# Mutating a minibinder against a Halorhabdus acetyltransferase

The target is the Pab N-terminal acetyltransferase from Halorhabdus: MARPAVEIRDVRAADEPALRAIQRDVIDEPSPQLLGAATEGLAITRVAVDDQPVGYGFALVGDDTAYVPELAVASAHRRRGIGTALLDSIAERAGEAGATTLRLTVHADDERAKAFYRSCGFEEIARHQQYFATGSGVGIDLAKPL

The starting design is a helical minibinder of 68 residues: SLLKKYQKLLIELFEFKEKRKIFLENPEALIEFKKEIEEKIKKFKEKGSSSKLIKALEEKYKRNIKPL

The predicted pose of the binder on its target:
């Protein structure tokens, strides 16, 4: 399997403007304040860099559950394995922090995201009406054992 | 730690929408849950927690839970 030609590293505070630009481009319901908190060390936050930030993801770690609010790859850099590399790195760090389950929620309408997360070992555990403001509004709750 | 408590509360807020139906069927339980979240946020403010952490909690609460 070809690895992406990018570095995966911890977030730096100076990354925030670049990550916000990616967020605005690809995240349907962005959480700017939460991303800001993540860039200051309030989450497990990983950044993919190809000369500059081209993707990011972060996880909140509770007791047994880690939750990924956002995982984003700049549109021009998709299909380079960057999403997988970010997610694998986040999963490793969450497991080291004590989590046994990684969770997230995707749009039911987003076939690409569903296929991506299934290929990463996630399985659907629930559906929720009116979770999102756009599309059908249906959110699919996905979980992966760590 | 205080950081772990923040992360757990944010996870609860994300997970709350997954259980929205249960609270909509029991409005008194929803009212009590809102009170609990608001009190937790107030206590974090009193402990001198980072304003970005507080804003993130408030943003999530105000967007997804408070209007219910």
């Amino acid at each position: 399997m070809a690895r992406p030609a990018v570095e995966i590293r911890d977030v730096r505070a100076a990354d925030e403007p670049a990550l916000r630009a990616i967020q605005r481009d690809v995240i349907d319901e962005p959480s700017p304040q939460l991303l800001g908190a993540a860039t200051e060390g309030l989450a497990i936050t990983r950044v993919a860099v190809d000369d500059q930030p081209v993707g990011y993801g972060f996880a909140l770690v509770g007791d047994d559950t880690a939750y990924v609010p956002e995982l984003a790859v700049a549109s021009a850099h998709r299909r380079r394995g960057i999403g997988t590399a970010l997610l694998d790195s986040i999963a490793e760090r969450a497991g080291e922090a004590g989590a046994t389950t990684l969770r997230l929620t995707v749009h039911a309408d987003d076939e690409r995201a569903k296929a991506f997360y299934r290929s990463c070992g996630f399985e659907e555990i629930a559906r929720h009406q009116q979770y999102f403001a756009t599309g059908s509004g249906v959110g699919i709750d996905l979980a992966k054992p760590l | 730690s205080l950081l772990k408590k923040y992360q757990k509360l944010l996870i609860e807020l994300f997970e709350f929408k997954e259980k929205r139906k249960i609270f909509l069927e029991n409005p008194e339980a929803l009212i009590e849950f809102k009170k609990e979240i608001e009190e937790k946020i107030k206590k974090f403010k009193e402990k001198g927690s980072s304003s970005k952490l507080i804003k993130a909690l408030e943003e999530k609460y105000k967007r997804n839970i408070k209007p219910l």

The target site includes nonpolar side chains (Leu34, Leu42, Leu60, Tyr67 and Pro69), a polar region around Arg103, His128, Tyr131 and Asp141, and a loop-to-helix stretch from Glu29 to Gln33. The binder meets it with its first and third helices. Each mutant is made from, and compared with, the best design so far, called the working design. All structures here are modeled, and every effect on binding is a prediction rather than a measurement.

Mutant 1. Against the starting design, Leu53 to Met with Glu59 to Leu is predicted to leave binding about the same. Both lie in the binder's third helix. Met53 rests on target Leu42, as the leucine does. Leu59 still touches target Gln33 but cannot hydrogen-bond to its backbone, while binder Tyr6 gains contact with target Leu42. That hydrogen bond seems dispensable in this setting. The starting design remains the working design.

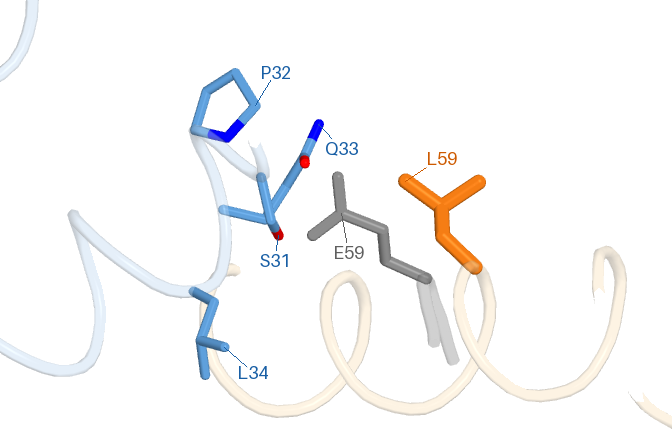
Glu59 to Leu beside target Ser31, Pro32, Gln33 and Leu34, with the old side chain gray, the new one orange and target residues blue. The close-ups each come from a single predicted structure, whose polar contacts are dashed; the text goes by what most predictions agree on, which may be fewer bonds.

Mutant 2. With Lys17 to Arg and Glu18 to Gln, both in the first helix, interaction with the target is predicted to be favored. Arg17 preserves the packing and backbone hydrogen bond to target Tyr131 and adds a salt bridge to target Glu29. Glu18 pairs with target Arg103 but sits near the like charge of target Asp141, whereas neutral Gln18 hydrogen-bonds to both. Relief of that repulsion plausibly helps, although the two mutations cannot be separated. Both enter the working design.

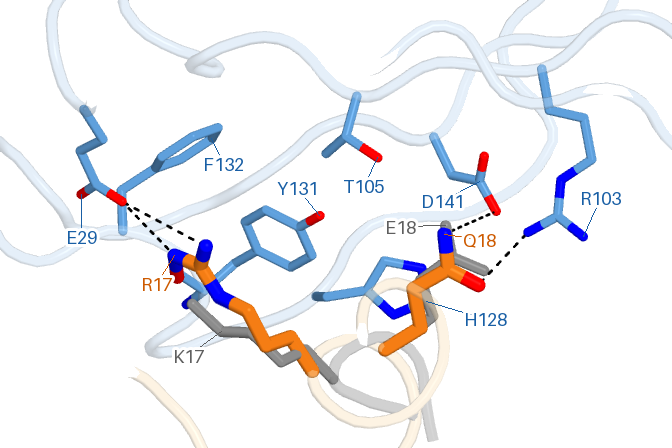
Glu18 to Gln and Lys17 to Arg, with target Glu29, Arg103, His128, Tyr131 and Asp141.

Mutant 3. Arg17 to Lys with Ala56 to Leu is computed to weaken binding. Lys17 retains the arginine's contacts, including the salt bridge. In the third helix, Leu56 touches target Gln33 as well as Leu34, but binder Leu10 loses target Leu34, binder Gln7 loses target Leu42, and binder Arg20 loses a hydrogen bond. The larger residue at 56 may push the helices out of place. Neither mutation is kept.

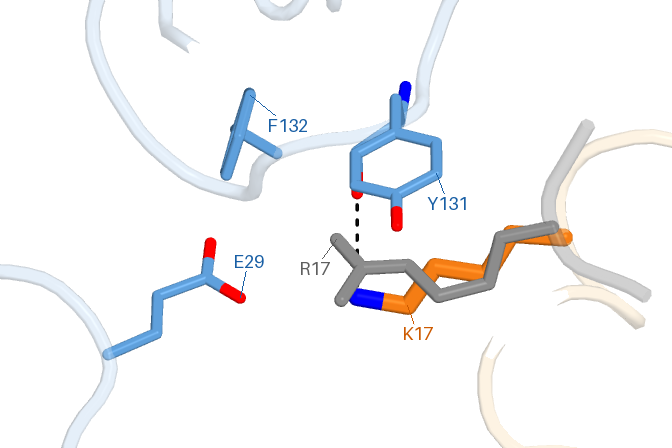
Arg17 to Lys near target Glu29, Tyr131 and Phe132.

Mutant 4. Given Lys8 to Arg and Gln18 to Val, the mutant is expected to fall short of the working design. In the first helix, Arg8 keeps the salt bridge to target Asp63 but no longer packs against it. Val18 still meets target His128, yet its hydrocarbon side chain cannot replace the hydrogen bonds to target Arg103 and Asp141. Leaving those charges without a partner is a likely cost. The working design stands.

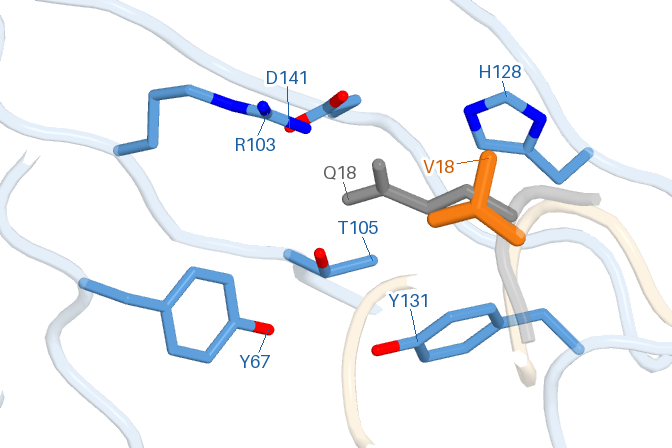
Gln18 to Val among target Arg103, Thr105, His128, Tyr131 and Asp141.

Mutant 5. With Leu10 to Ile and Arg17 to Ile, the binder is predicted to bind far less tightly. The model cannot place it reliably, so the new contacts are unknown. In the working design, Leu10 nestles against target Leu34, Leu42 and Leu60. Isoleucine branches closer to the backbone and may fit poorly there, while at 17 it cannot form a salt bridge with target Glu29. Both mutations are dropped.

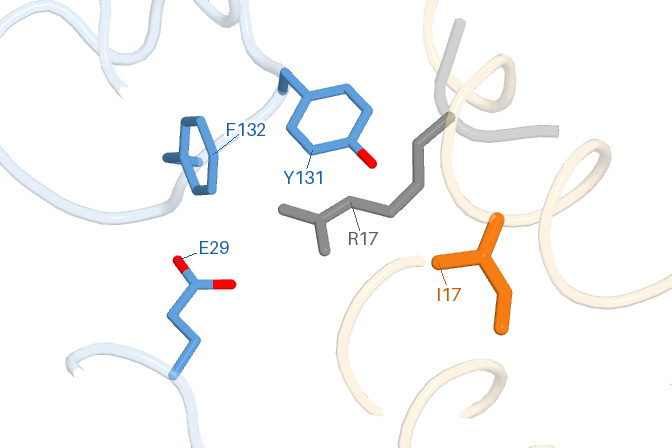
Arg17 to Ile, laid onto the earlier design's pose, with target Glu29, Tyr131 and Phe132.

Mutant 6. For Phe14 to Trp with Ala56 to Tyr, the predicted verdict is much worse binding. No dependable arrangement of the complex emerges. Phe14, in the first helix, sits among target Leu34, Leu60, Tyr67 and Pro69, and Ala56 touches the same Leu34. Enlarging both probably overcrowds this surface, though either alone might be responsible. The working design is unchanged.

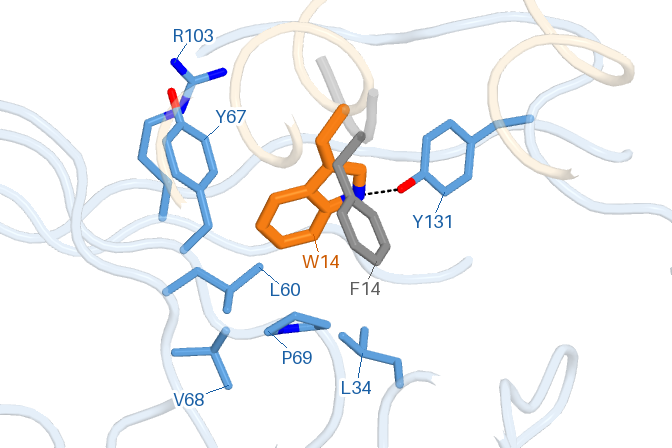
Phe14 to Trp amid target Leu34, Leu60, Tyr67 and Pro69.

Mutant 7. Against the working design, Lys21 to Leu with Lys47 to Ala is predicted to give a better binder. Neither lysine has a lasting target contact. Leu21, in the first helix, only grazes target Gln129 and Gln130, and Ala47, in the second, stays clear of the target. Binder Tyr6 gains target Leu42, while binder Arg20 loses its hydrogen bond and packing with target Gln130. These contacts do not readily explain the gain. Both mutations are carried forward.

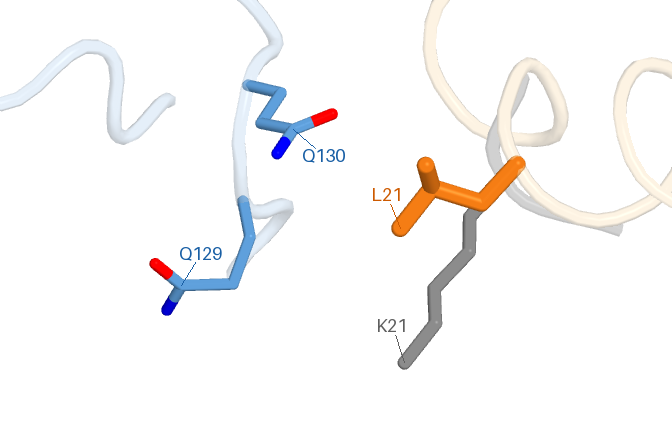
Lys21 to Leu beside target Gln129 and Gln130.

Mutant 8. Under Gln18 to Lys and Pro67 to Asn, the modeled interaction is essentially unaffected. Lys18 still packs against target His128 and Tyr131 and gains a salt bridge to target Asp141, but it trades a hydrogen bond with target Arg103 for a nearby like charge. Attraction and repulsion may roughly cancel. Position 67, in the binder's tail, has no persistent contact in either form. Neither change is adopted.

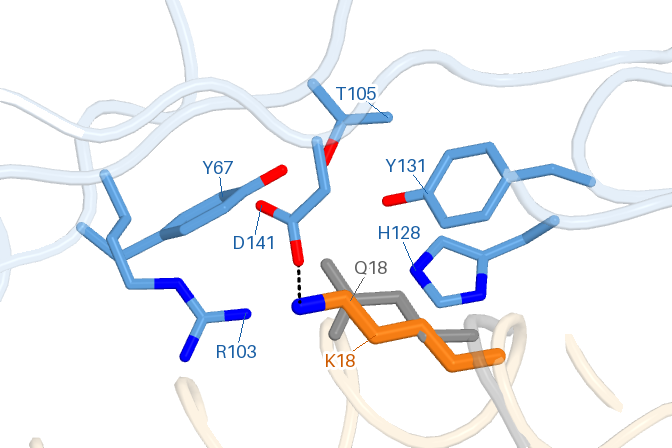
Gln18 to Lys with target Arg103, His128, Tyr131 and Asp141.

Mutant 9. Gln7 to Leu, Leu53 to Arg and Glu59 to Asp are together computed to weaken binding greatly. The binder's placement becomes uncertain. Leu7 cannot reproduce the glutamine's hydrogen bond to the backbone of target Val61. Arg53 puts a charge where leucine touches target Ala37 and Leu42, and Asp59 shortens a side chain that reaches the backbone of target Gln33 and Leu34. Any of these could matter, and none is kept.

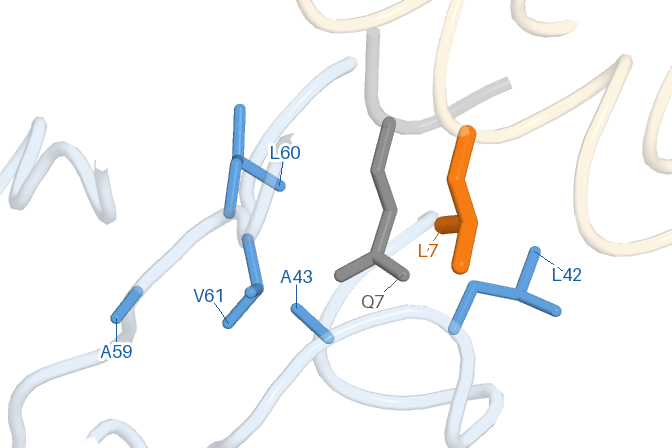
Gln7 to Leu near target Leu42, Leu60 and Val61.

Mutant 10. Given Gln18 to His and Lys60 to Gln, the mutant is expected to roughly equal the working design. His18 gives up the hydrogen bond to target Arg103, but hydrogen-bonds to target His128 and packs against it, Tyr131 and Asp141. In the third helix, Gln60 preserves the lysine's hydrogen bond to target Ser31. Each position seems to accept another polar side chain. The working design stays.

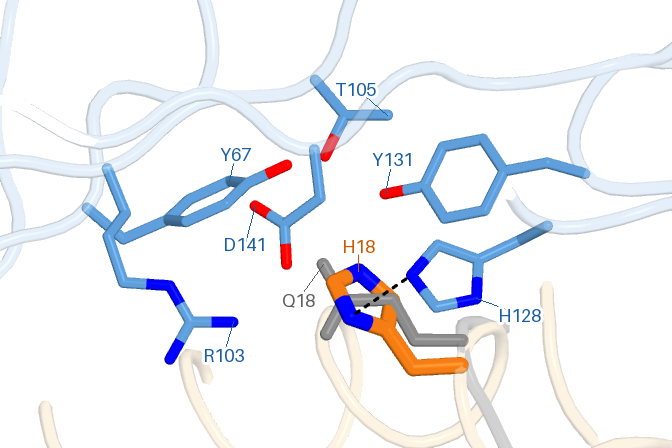
Gln18 to His among target Arg103, His128, Tyr131 and Asp141.

Mutant 11. With Leu3 to Gln and Phe14 to Pro, the binder is predicted to hold the target far less tightly. No trustworthy complex is obtained. Gln3 replaces a nonpolar contact with target Leu42 near the start of the first helix. Pro14 removes the ring from its nonpolar surroundings and, lacking a backbone NH, probably disrupts the helix too. Proline is the likelier cause on chemical grounds. Both mutations are discarded.

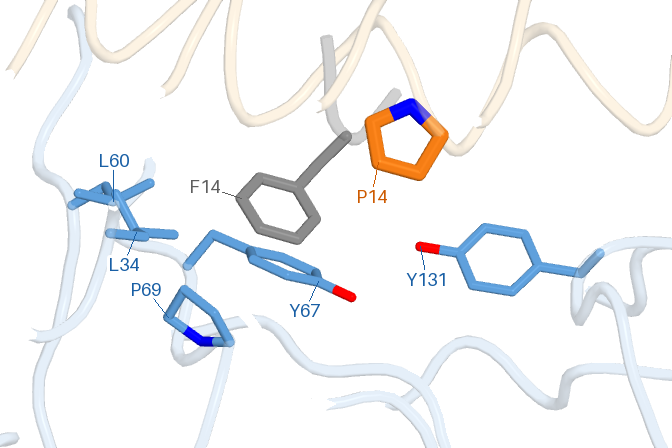
Phe14 to Pro with target Leu34, Leu60, Tyr67 and Pro69.

Mutant 12. For Arg20 to Leu, Leu21 to Asn and Arg63 to Tyr, the computed verdict is worse binding. Leu20 brushes target Gln130, as the arginine does, and Asn21 loses the leucine's light contacts. In the third helix, Tyr63 forfeits the hydrogen bond to the backbone of target Pro30. Binder Arg17, although unmutated, loses its salt bridge to target Glu29 and its hydrogen bond to target Tyr131, gaining one to the backbone of target Gln130. The cost may thus be spread over both helices. The working design is retained.

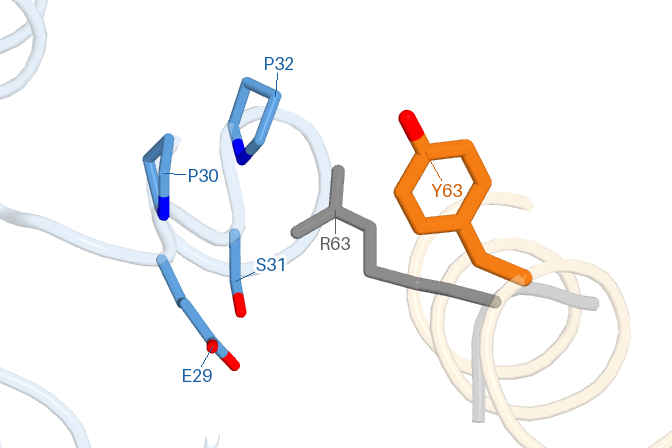
Arg63 to Tyr beside target Glu29, Pro30, Ser31 and Pro32.

Mutant 13. Against the working design, Gln7 to Ala, Phe14 to Ser and Arg63 to Thr are predicted to leave a far poorer binder. The model finds no convincing position for it. All three side chains shrink. Ser14 probably leaves the nonpolar surface around target Leu60 uncovered, Ala7 cannot hydrogen-bond to target Val61, and Thr63 is probably too short to reach target Pro30. Their separate costs are unknown, and all are dropped.

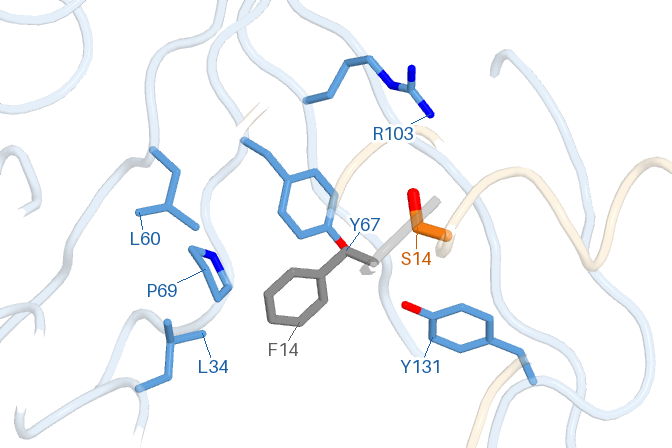
Phe14 to Ser with target Leu34, Leu60, Tyr67 and Pro69.

Mutant 14. Under Arg20 to Pro and Glu59 to Arg, interaction is predicted to be strongly disfavored. The modeled complex is too uncertain to show contacts. Arg20 scarcely touches the target, but proline may distort the first helix close to Arg17 and Gln18. Arg59 replaces a hydrogen-bond acceptor with a bulky donor beside the backbone of target Gln33 and Leu34. Neither mutation is adopted.

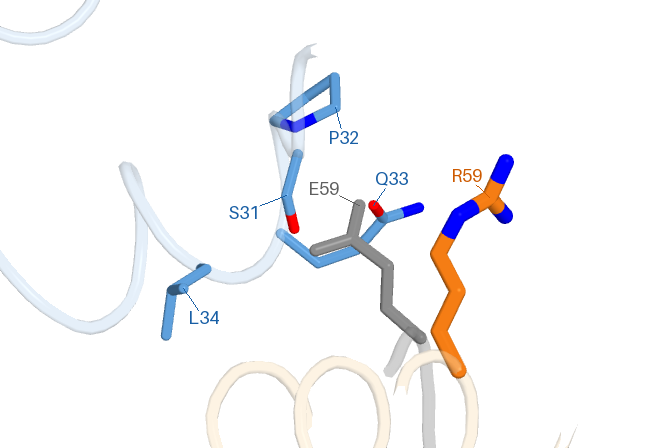
Glu59 to Arg near target Ser31, Pro32, Gln33 and Leu34.

Mutant 15. Leu3 to Lys, Tyr6 to Trp and Leu53 to Gln are together computed to strengthen binding. In the first helix, Tyr6 touches only target Leu42, whereas the larger Trp6 spans target Leu34, Ala37, Leu42 and Leu60. Lys3 still lies on target Leu42 and adds a hydrogen bond to the backbone of target Gly41. Gln53 keeps target Leu42 but loses Ala37, and binder Gln7 and Leu10 also give up some packing. Broader coverage by the indole ring is a plausible explanation, though it is not tested alone. All three mutations join the working design.

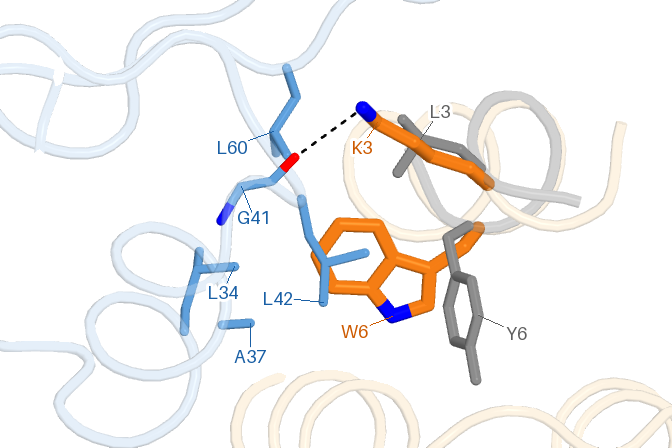
Tyr6 to Trp and Leu3 to Lys, with target Leu34, Ala37, Gly41, Leu42 and Leu60.

Mutant 16. Given Gln18 to His, Glu59 to Asp and Leu68 to Phe, the mutant is expected to fall far short of the working design. His18 exchanges hydrogen bonds to target Arg103 and Thr105 for one to target Asp141. Asp59 merely touches target Gln33, losing both backbone hydrogen bonds and the packing with target Ser31 and Pro32. At the binder's C-terminus, Phe68 loses target Gln130. Since histidine is tolerated in mutant 10, suspicion falls mainly on the other two mutations. None is kept.

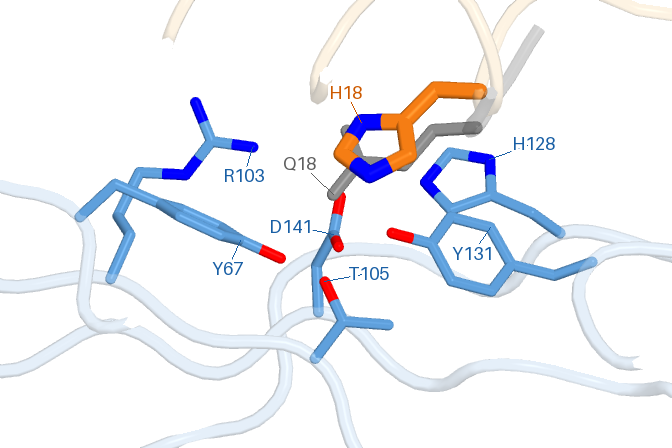
Gln18 to His with target Arg103, Thr105, His128, Tyr131 and Asp141.

Mutant 17. With Gln7 to Gly and Glu59 to Asp, the binder is predicted to bind much less tightly. Gly7 hardly meets target Leu60 and Val61, loses the hydrogen bond to the latter, and may loosen the helix. Asp59 again retains only its contact with target Gln33, and binder Lys4 and Arg63 each lose a hydrogen bond to the target backbone. Every mutant containing Asp59 fares much worse in prediction, suggesting that aspartate is too short, although it never appears alone. The working design stands.

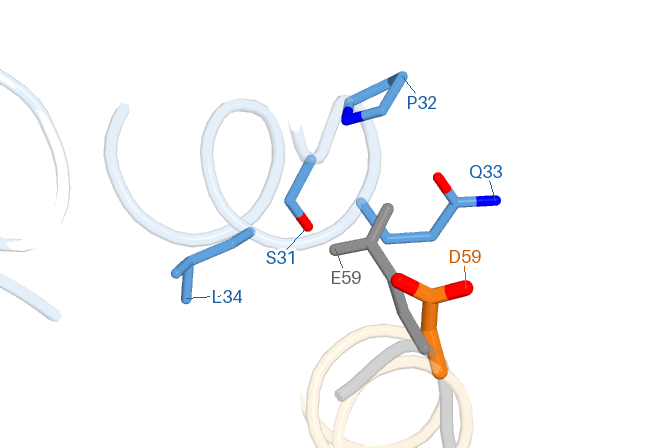
Glu59 to Asp beside target Ser31, Pro32, Gln33 and Leu34.

The best design overall is mutant 15, which has a confidently modeled interface and is predicted to bind far better than the start. It carries Leu3 to Lys, Tyr6 to Trp, Lys17 to Arg, Glu18 to Gln, Lys21 to Leu, Lys47 to Ala and Leu53 to Gln.

Its sequence is: SLKKKWQKLLIELFEFRQKRLIFLENPEALIEFKKEIEEKIKKFKEAGSSSKQIKALEEKYKRNIKPL

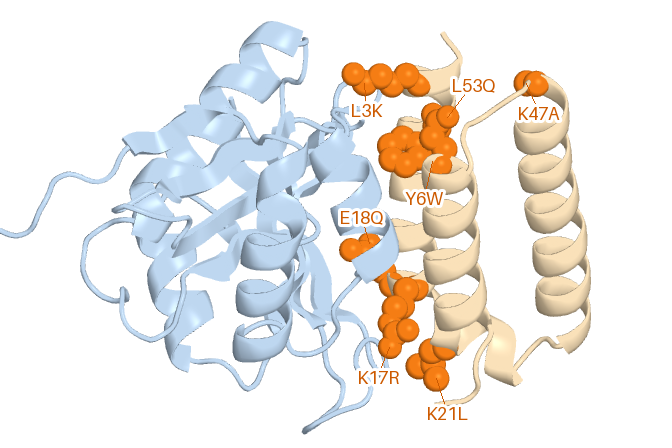
The whole final complex, with the target pale blue, the binder pale orange and side chains that differ from the start as orange spheres.

The predictions favor a binder whose first helix covers the target's nonpolar surface around Leu34, Leu42, Leu60 and Tyr67, using tryptophan at 6, leucine at 10, isoleucine at 11 and phenylalanine at 14. A small residue at binder position 56 appears to leave room for this packing.

Around that core, the models favor polar side chains long enough to reach the target backbone: binder Lys3 to Gly41, Gln7 to Val61, Glu59 to Gln33 and Leu34, and Arg63 to Glu29 and Pro30. Leucine is also tolerated at 59 in the starting design. Binder Lys8, Glu15 and Arg17 complement target Asp63, Arg103 and Glu29, respectively. Position 18 lies between opposite target charges and suits glutamine, with lysine and histidine comparable in some combinations.

Because mutations are always combined, the cautions are inferences. The predictions argue against replacing binder Phe14 or Gln7, enlarging Ala56, placing valine at 18, putting aspartate or arginine at 59, and introducing proline into the first helix.